# Antibody mutants against RfbM

The target is the archaeal mannose-1-phosphate guanylyltransferase RfbM.

Target sequence: MSLVRRDSEVGREQAAGARKTYIQWLIDRRDGAPNFELRKFTLEPGGEIPAHLHPDIEHEQYVLRGEYTITLDGKPYKVGPGTAIFIPANTVHSYRNDGDEPAEFLCIIPRREKYGVVWVEEERGSR

Starting antibody Fv, with heavy (HC) and light (LC) chains each numbered sequentially: VH: EVQLVQSGAEVKKPGESLKISCKGSGYKSKYPAIGWVRQMPGKGLEWMGMIFIEDSYTRYSPSFQGQVTISADKSITTAYLQWSSLKASDTAMYYCARVFYLDGQFVVDPWGQGTLVTVSS VL: DIVMTQTPLSSPVTLGQPASISCRSSQSLLSNNGSSSLSWLQQRPGQPPRLLIYKASSRFSGVPDRFSGSGAGTDFTLKISRVEAEDVGVYYCMQFSGLQATFGGGTKVEIK

Folding the sequences together gives this model.
Amino acid sequence: MSLVRRDSEVGREQAAGARKTYIQWLIDRRDGAPNFELRKFTLEPGGEIPAHLHPDIEHEQYVLRGEYTITLDGKPYKVGPGTAIFIPANTVHSYRNDGDEPAEFLCIIPRREKYGVVWVEEERGSR
Amino acid sequence: EVQLVQSGAEVKKPGESLKISCKGSGYKSKYPAIGWVRQMPGKGLEWMGMIFIEDSYTRYSPSFQGQVTISADKSITTAYLQWSSLKASDTAMYYCARVFYLDGQFVVDPWGQGTLVTVSS
Amino acid sequence: DIVMTQTPLSSPVTLGQPASISCRSSQSLLSNNGSSSLSWLQQRPGQPPRLLIYKASSRFSGVPDRFSGSGAGTDFTLKISRVEAEDVGVYYCMQFSGLQATFGGGTKVEIK
């Protein structure tokens, strides 16, 4: 059955493994969505999602508000509203809001019976 | 300092099962990953597969898919390599190695001391 | 699958002289961050391998500066500026992508 709702009607959760970062599952399997799940992330100032990858799950993301840094395979990108981001499966990525304002982005993932988040041990080389 | 200590050498007969271990210590995060590498006598290095210990997410080399089982016990930070039925051609040195993300790429260091597996009748 | 081809297979070197080892990959190892995802490993006799070089040219912690790496894309070189007795062993290039490593066939460095 089709639906229309405001994001304010959807509960905000702490994003697992993240710091000062929240997720809202705007449309997902509980609504009968068969193929995709639509999520909204909020990175508060100082928010961070550490380096990780997802088996078998790509992400399509779109920045709604604020600025943050997304790092993809070790390359940082400072992104802001109107930016589209494609993250293939098994791509190491991380997020950091070094600013003083909240940042928000949409994230679409394919629906899977089981999701995996694989956190990676990350180091930086000496200069 | 990260250290990997492997279980001791094994002498087995064809058809027997075997499980060898790789215990790690000194990790800088709670998300260690371990790769397994075969080195046949007098030969080079062959990647067998790897495991992310916390999540038990495992990736096999295509040549080893279905030939071995890689598993982990996160409570003791230990990875395992296992055969259900050994063959003489499994005679080799087996290394585990830490896999981590350094400056935007995966690298392997340190390595365990190796476990020599000898399979003969 | 990515194939890694090393030359030479054996490099006998006079003590104190340079050594040079080549590695060619069947596909470009250039990543999105502009660096090449190529590592060099050293395996001394009777020992496990150890990491020397990553990102084609970055020395890993504790690796002497006589070891240097160069190259990009598909063609890479490891150089030892002055070979010491402790440098005897087999050297491997390695790539890592798709959560899979592929090794070159190895180059044996020995003192003649």
């Amino acid at each position: 059955m089709s639906l229309v709702r405001r994001d304010s009607e959807v509960g905000r959760e702490q994003a697992a493994g993240a710091r000062k970062t929240y997720i809202q599952w705007l449309i997902d399997r509980r609504d009968g969505a068969p193929n995709f799940e639509l999520r909204k992330f909020t990175l508060e100032p100082g928010g961070e999602i550490p380096a990780h990858l997802h088996p078998d799950i790509e992400h399509e993301q779109y920045v709604l508000r604020g600025e943050y840094t997304i790092t993809l395979d070790g390359k940082p990108y400072k992104v802001g509203p109107g930016t589209a981001i494609f993250i293939p499966a098994n791509t190491v990525h991380s997020y950091r809001n070094d600013g003083d304002e909240p940042a928000e982005f949409l994230c679409i993932i394919p629906r899977r019976e089981k999701y995996g988040v694989v956190w990676v041990e990350e180091e930086r080389g000496s200069r | 300092e990260v250290q990997l200590v492997q279980s001791g050498a094994e002498v087995k007969k064809p058809g027997e099962s075997l499980k060898i271990s790789c215990k790690g210590s000194g990790y800088k995060s709670k998300y260690p990953a371990i790769g397994w590498v075969r080195q046949m006598p007098g030969k080079g290095l062959e990647w067998m597969g790897m495991i992310f210990i916390e999540d038990s997410y495992t990736r096999y080399s295509p040549s080893f898919q279905g030939q071995v089982t890689i598993s982990a016990d996160k409570s003791i930070t230990t990875a395992y390599l296992q055969w259900s039925s050994l063959k003489a051609s499994d005679t080799a040195m087996y290394y585990c190695a830490r896999v981590f993300y350094l400056d935007g790429q995966f690298v392997v260091d340190p390595w365990g001391q190796g476990t020599l597996v000898t399979v003969s009748s | 699958d990515i194939v890694m081809t090393q030359t030479p297979l054996s490099s006998p070197v006079t003590l104190g002289q340079p050594a040079s080892i080549s590695c060619r990959s069947s596909q470009s190892l250039l990543s999105n961050n502009g660096s090449s995802s190529l590592s060099w490993l050293q395996q001394r006799p009777g020992q496990p391998p150890r990491l020397l070089i990553y990102k084609a040219s970055s020395r890993f912690s504790g690796v002497p500066d006589r070891f240097s790496g160069s190259g990009a894309g598909t063609d890479f070189t490891l150089k030892i500026s002055r070979v010491e007795a402790e440098d005897v062993g087999v050297y491997y290039c390695m790539q890592f992508s798709g959560l899979q490593a592929t090794f070159g066939g190895g180059t044996k460095v020995e003192i003649k």

All structures and outcomes here are computed predictions, and none has been confirmed by experiment.

## HC Y to L at position 31 and D to K at position 55

Q: What do these changes do to binding?

A: Nothing notable; predicted binding holds steady, and the starting design remains the baseline. HC L31 gives up the tyrosine's packing against target W119, but HC K30 takes it over, and HC K55 settles against target V118. The gains may offset the loss.

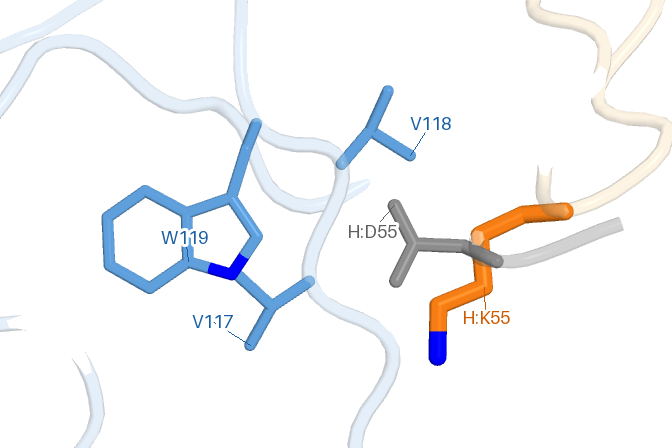
HC D to K at position 55 beside target V117, V118 and W119, with the old side chain gray, the new orange and the target blue. These views use one predicted model apiece and draw its polar contacts as dashes; some don't hold up in repeat predictions, and the text doesn't count them.

## HC R to Q at position 98 and F to W at position 100

Q: Which bin fits this mutant: stronger binder, weaker binder, or no change?

A: Weaker binder, by prediction, so the baseline stays. HC R98 forms salt bridges with target E121 and E123, and HC F100 lies against both. Losing the positive charge is a plausible cost, but the mutant cannot be placed reliably, and either change could contribute.

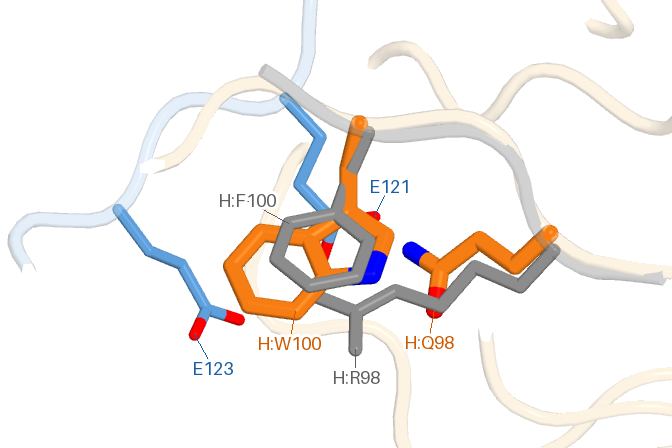
The changes at HC positions 98 and 100, overlaid on the baseline pose near target E121 and E123.

## HC K to F at position 28 and LC Y to L at position 54

Q: Plainly, does this pair help or harm binding?

A: It harms predicted binding and is dropped. In the baseline, HC K28 pairs with target E123 and makes a backbone hydrogen bond to target E121, while LC Y54 grazes target G125. Phenylalanine cannot form that salt bridge, but the mutant's uncertain pose leaves the cause open.

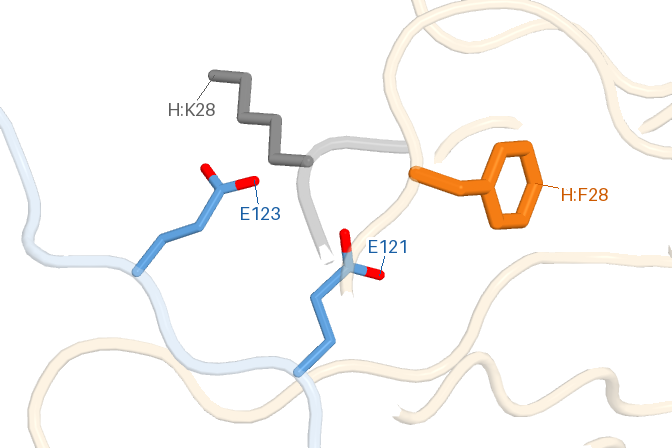
HC K to F at position 28, overlaid on the baseline pose near target E121 and E123.

## HC K to R at position 28 and G to H at position 104

Q: What happens to binding in this mutant?

A: It is predicted to hold steady, and the baseline stands. HC R28 loses the lysine's contacts, HC H104 only brushes target G74 and E122, and HC Y101 loses its hydrogen bond to target G74. The lysine's salt bridge therefore seems dispensable.

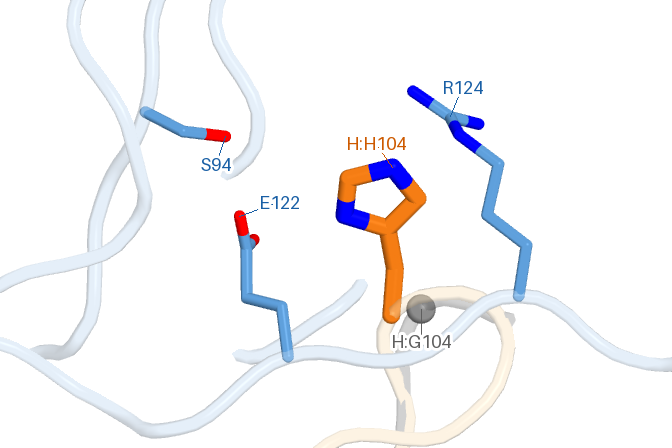
HC G to H at position 104 near target S94, E122 and R124, with the baseline overlaid on the new pose.

## HC F to Y at position 52 and R to N at position 59

Q: Stronger binder, weaker binder, or no change?

A: Weaker binder, as modelled; neither change is kept. In the baseline, HC F52 rests on target V118 and HC R59 skims target N90. An added hydroxyl might suit the nonpolar valine poorly, but no dependable mutant structure is available to explain the result.

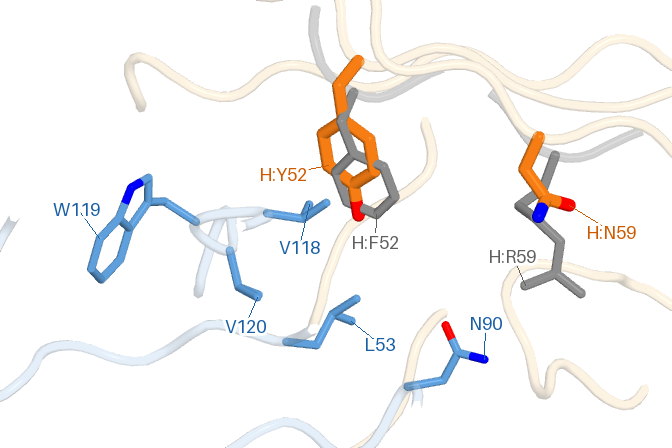
The changes at HC positions 52 and 59, with target L53, N90, V118, W119 and V120.

## HC F to R at position 100 and LC G to N at position 98

Q: Do these changes help or harm binding?

A: They help predicted binding, and both enter the baseline. HC R100 forms a salt bridge with target E123, where phenylalanine offers only packing. LC N98 adds a hydrogen bond to target N90, which LC L99 now also contacts. These polar matches apparently outweigh the lost links from HC R98 and Y101 to target E121, though neither change can be credited alone.

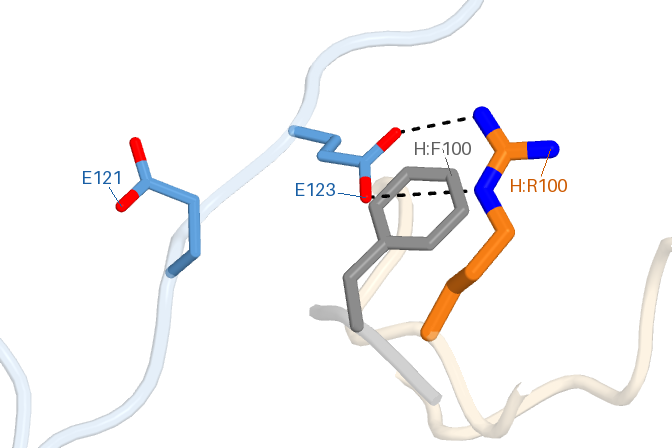
HC F to R at position 100 beside target E121 and E123.

## HC R to K at position 98 and LC L to F at position 99

Q: What does this pair do to binding?

A: Nothing notable is predicted, so the baseline stays. In an altered pose, HC K98 pairs with target E121 instead of E123, and LC F99 meets target P55 instead of L53 and N90. Lysine may suffice because it preserves the positive charge.

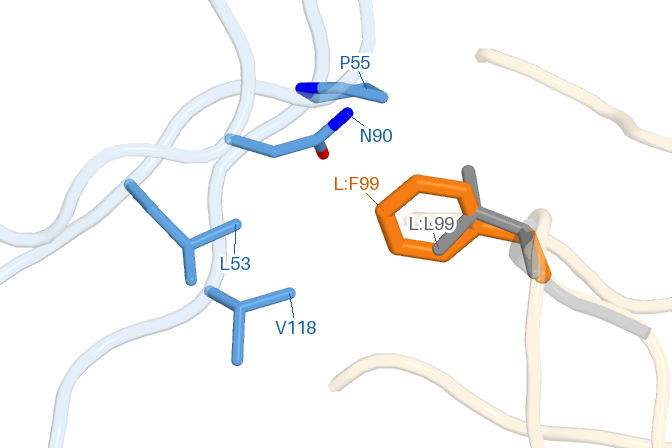
LC L to F at position 99 near target L53, P55, N90 and V118, with the baseline overlaid on the new pose.

## HC Y to R at position 31 and LC S to R at position 37

Q: Is this mutant a stronger binder, a weaker binder, or unchanged?

A: A stronger binder in the prediction, and the new baseline. HC R31 preserves the contact with target W119, as arginine can lie well against aromatic rings. LC R37 forms a salt bridge with target D73, where serine has no lasting contact. That charge pair is a plausible contributor, but the changes are not tested separately.

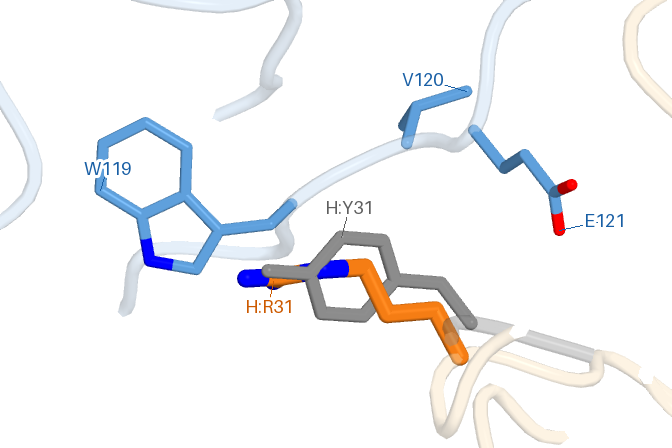
HC Y to R at position 31 beside target W119, V120 and E121.

## LC Y to K at position 54

Q: Put plainly, does this change help or harm?

A: It greatly harms predicted binding and is discarded. The framework tyrosine scarcely reaches target G125, whereas LC K54 gains a salt bridge with target E123. However, HC R31, D55 and Y57 lose contacts with target W119, V118 and N90, respectively. The tyrosine may support a binding geometry that an extra charge pair cannot replace.

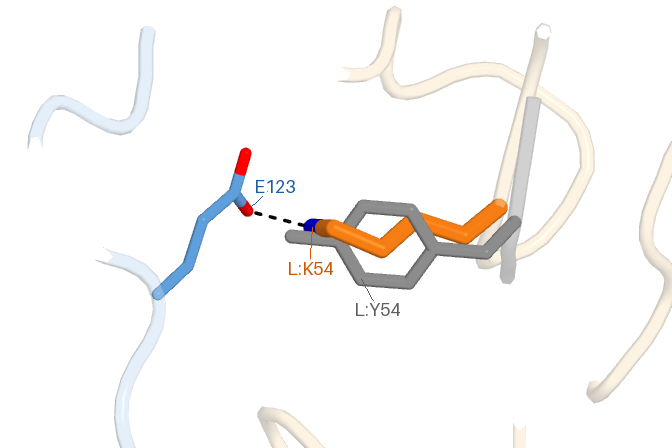
LC Y to K at position 54 near target E123, with the baseline overlaid on the new pose.

## HC L to A at position 102

Q: What does this change do to binding?

A: It weakens predicted binding, so leucine stays. HC L102 lies against target E123 and R124, which alanine hardly reaches. Neighbouring HC D103 also loses its backbone hydrogen bond to target E123 and its packing with target R124. Despite new contacts elsewhere, leucine's bulk seems needed to seat the loop.

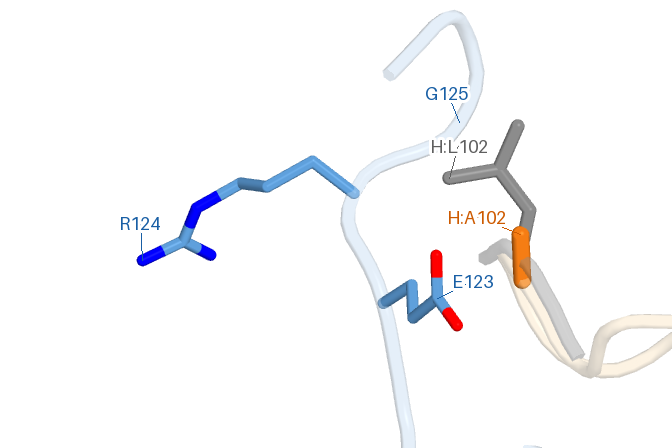
HC L to A at position 102 beside target E123, R124 and G125.

## HC R to H at position 98

Q: Where does this mutant belong: stronger binder, weaker binder, or no change?

A: Weaker binder, as computed; the baseline holds. The salt bridge from HC R98 to target E123 disappears, and histidine finds no consistent partner. It is probably too short and too rarely charged to substitute.

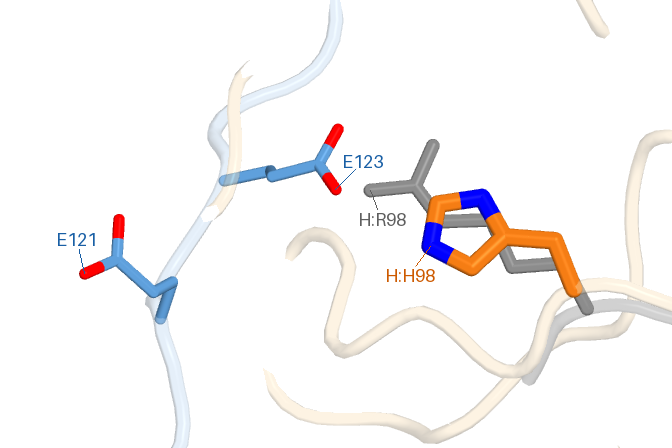
HC R to H at position 98 near target E121 and E123.

## HC F to A at position 52 and F to L at position 106

Q: Does this pair help or harm binding?

A: It harms predicted binding severely and is dropped. HC A52 retains only a glancing contact with target V118, and HC L106 meets target L53 instead of V92. The salt bridge from HC R98 to target E123 also goes. Shrinking two hydrophobic side chains likely disturbs the fit, though each one's share is unknown.

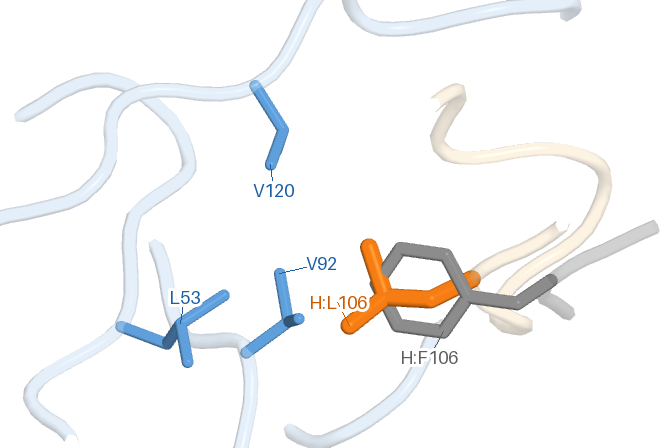
HC F to L at position 106 among target L53, V92 and V120.

## HC R to Y at position 98

Q: How does this change affect binding?

A: It weakens modelled binding, so arginine stays. HC Y98 merely grazes target E123, with no salt bridge. Together with the glutamine, histidine and lysine mutants, this suggests that positive charge matters more here than bulk.

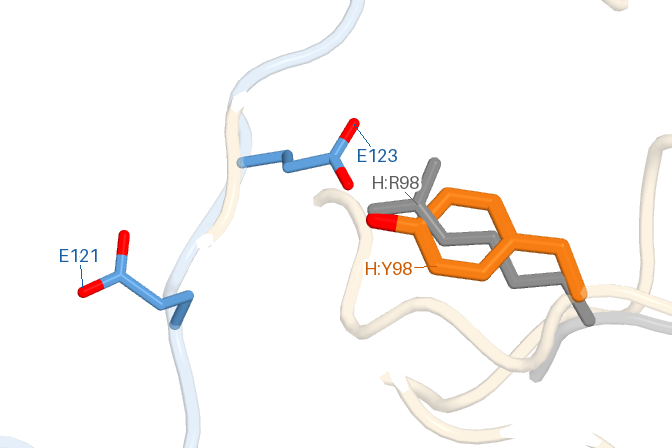
HC R to Y at position 98 near target E121 and E123.

## HC D to F at position 55 and LC L to N at position 99

Q: Does this mutant sort as stronger, weaker, or no change?

A: Weaker in predicted binding; the baseline stands. HC F55 keeps the contact with target V118 and adds target W119. LC N99 trades leucine's packing against target L53 and N90 for a hydrogen bond to the latter. Losing that hydrophobic contact could be costly, as could removing the acid at HC position 55.

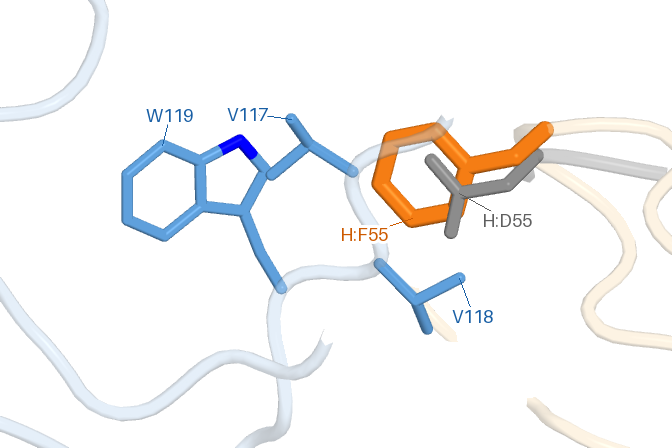
HC D to F at position 55 beside target V117, V118 and W119.

## HC D to E at position 55

Q: Plainly, does this change help or harm binding?

A: It helps predicted binding and joins the baseline. HC E55 still rests on target V118 and adds a hydrogen bond to the backbone of target W119, probably through its longer reach. Elsewhere, HC R59 gains a salt bridge with target D56, while HC Y57 loses an apparently expendable hydrogen bond to target N90.

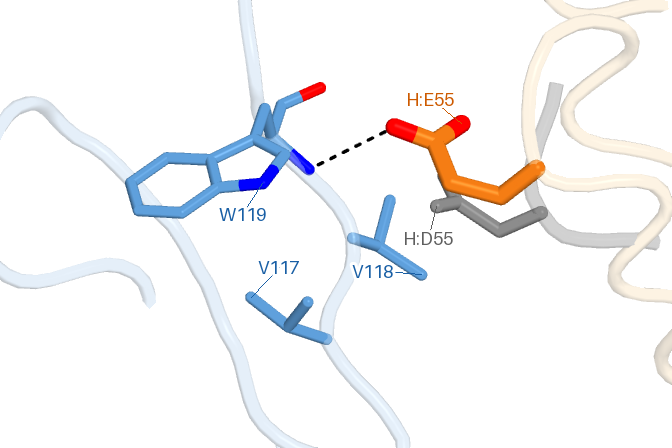
HC D to E at position 55 beside target V117, V118 and W119.

## What RfbM wants from a binder

The best design carries HC R31, E55 and R100 with LC R37 and N98, and is predicted to bind far better than the start.

Its sequence: VH: EVQLVQSGAEVKKPGESLKISCKGSGYKSKRPAIGWVRQMPGKGLEWMGMIFIEESYTRYSPSFQGQVTISADKSITTAYLQWSSLKASDTAMYYCARVRYLDGQFVVDPWGQGTLVTVSS VL: DIVMTQTPLSSPVTLGQPASISCRSSQSLLSNNGSSRLSWLQQRPGQPPRLLIYKASSRFSGVPDRFSGSGAGTDFTLKISRVEAEDVGVYYCMQFSNLQATFGGGTKVEIK

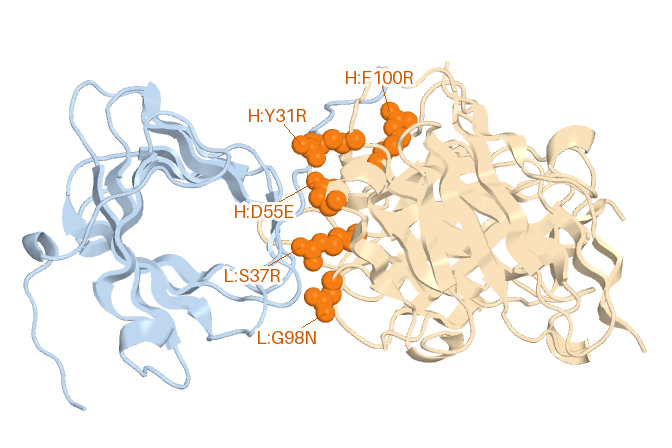
The final complex, with the target pale blue, the binder pale orange and side chains that differ from the start as orange spheres.

The predictions favor positive side chains facing the target's acids: HC positions 98 and 100 at target E123, LC position 37 at target D73, and HC position 59 at target D56. They also favor substantial hydrophobic or aromatic groups, with HC F52 and Y57 on target V118, HC Y101 and F106 on target V92, and LC L99 on target L53. HC L102 lies along target E123 and R124, flanked by backbone hydrogen bonds from HC Y101 and D103. Polar groups with enough reach complete the site: HC E55 at target W119 and LC N98 at target N90.

The predictions disfavor removing the charge at HC position 98, trimming HC L102, shrinking HC F52 and F106 together, or replacing LC Y54, even for an extra salt bridge.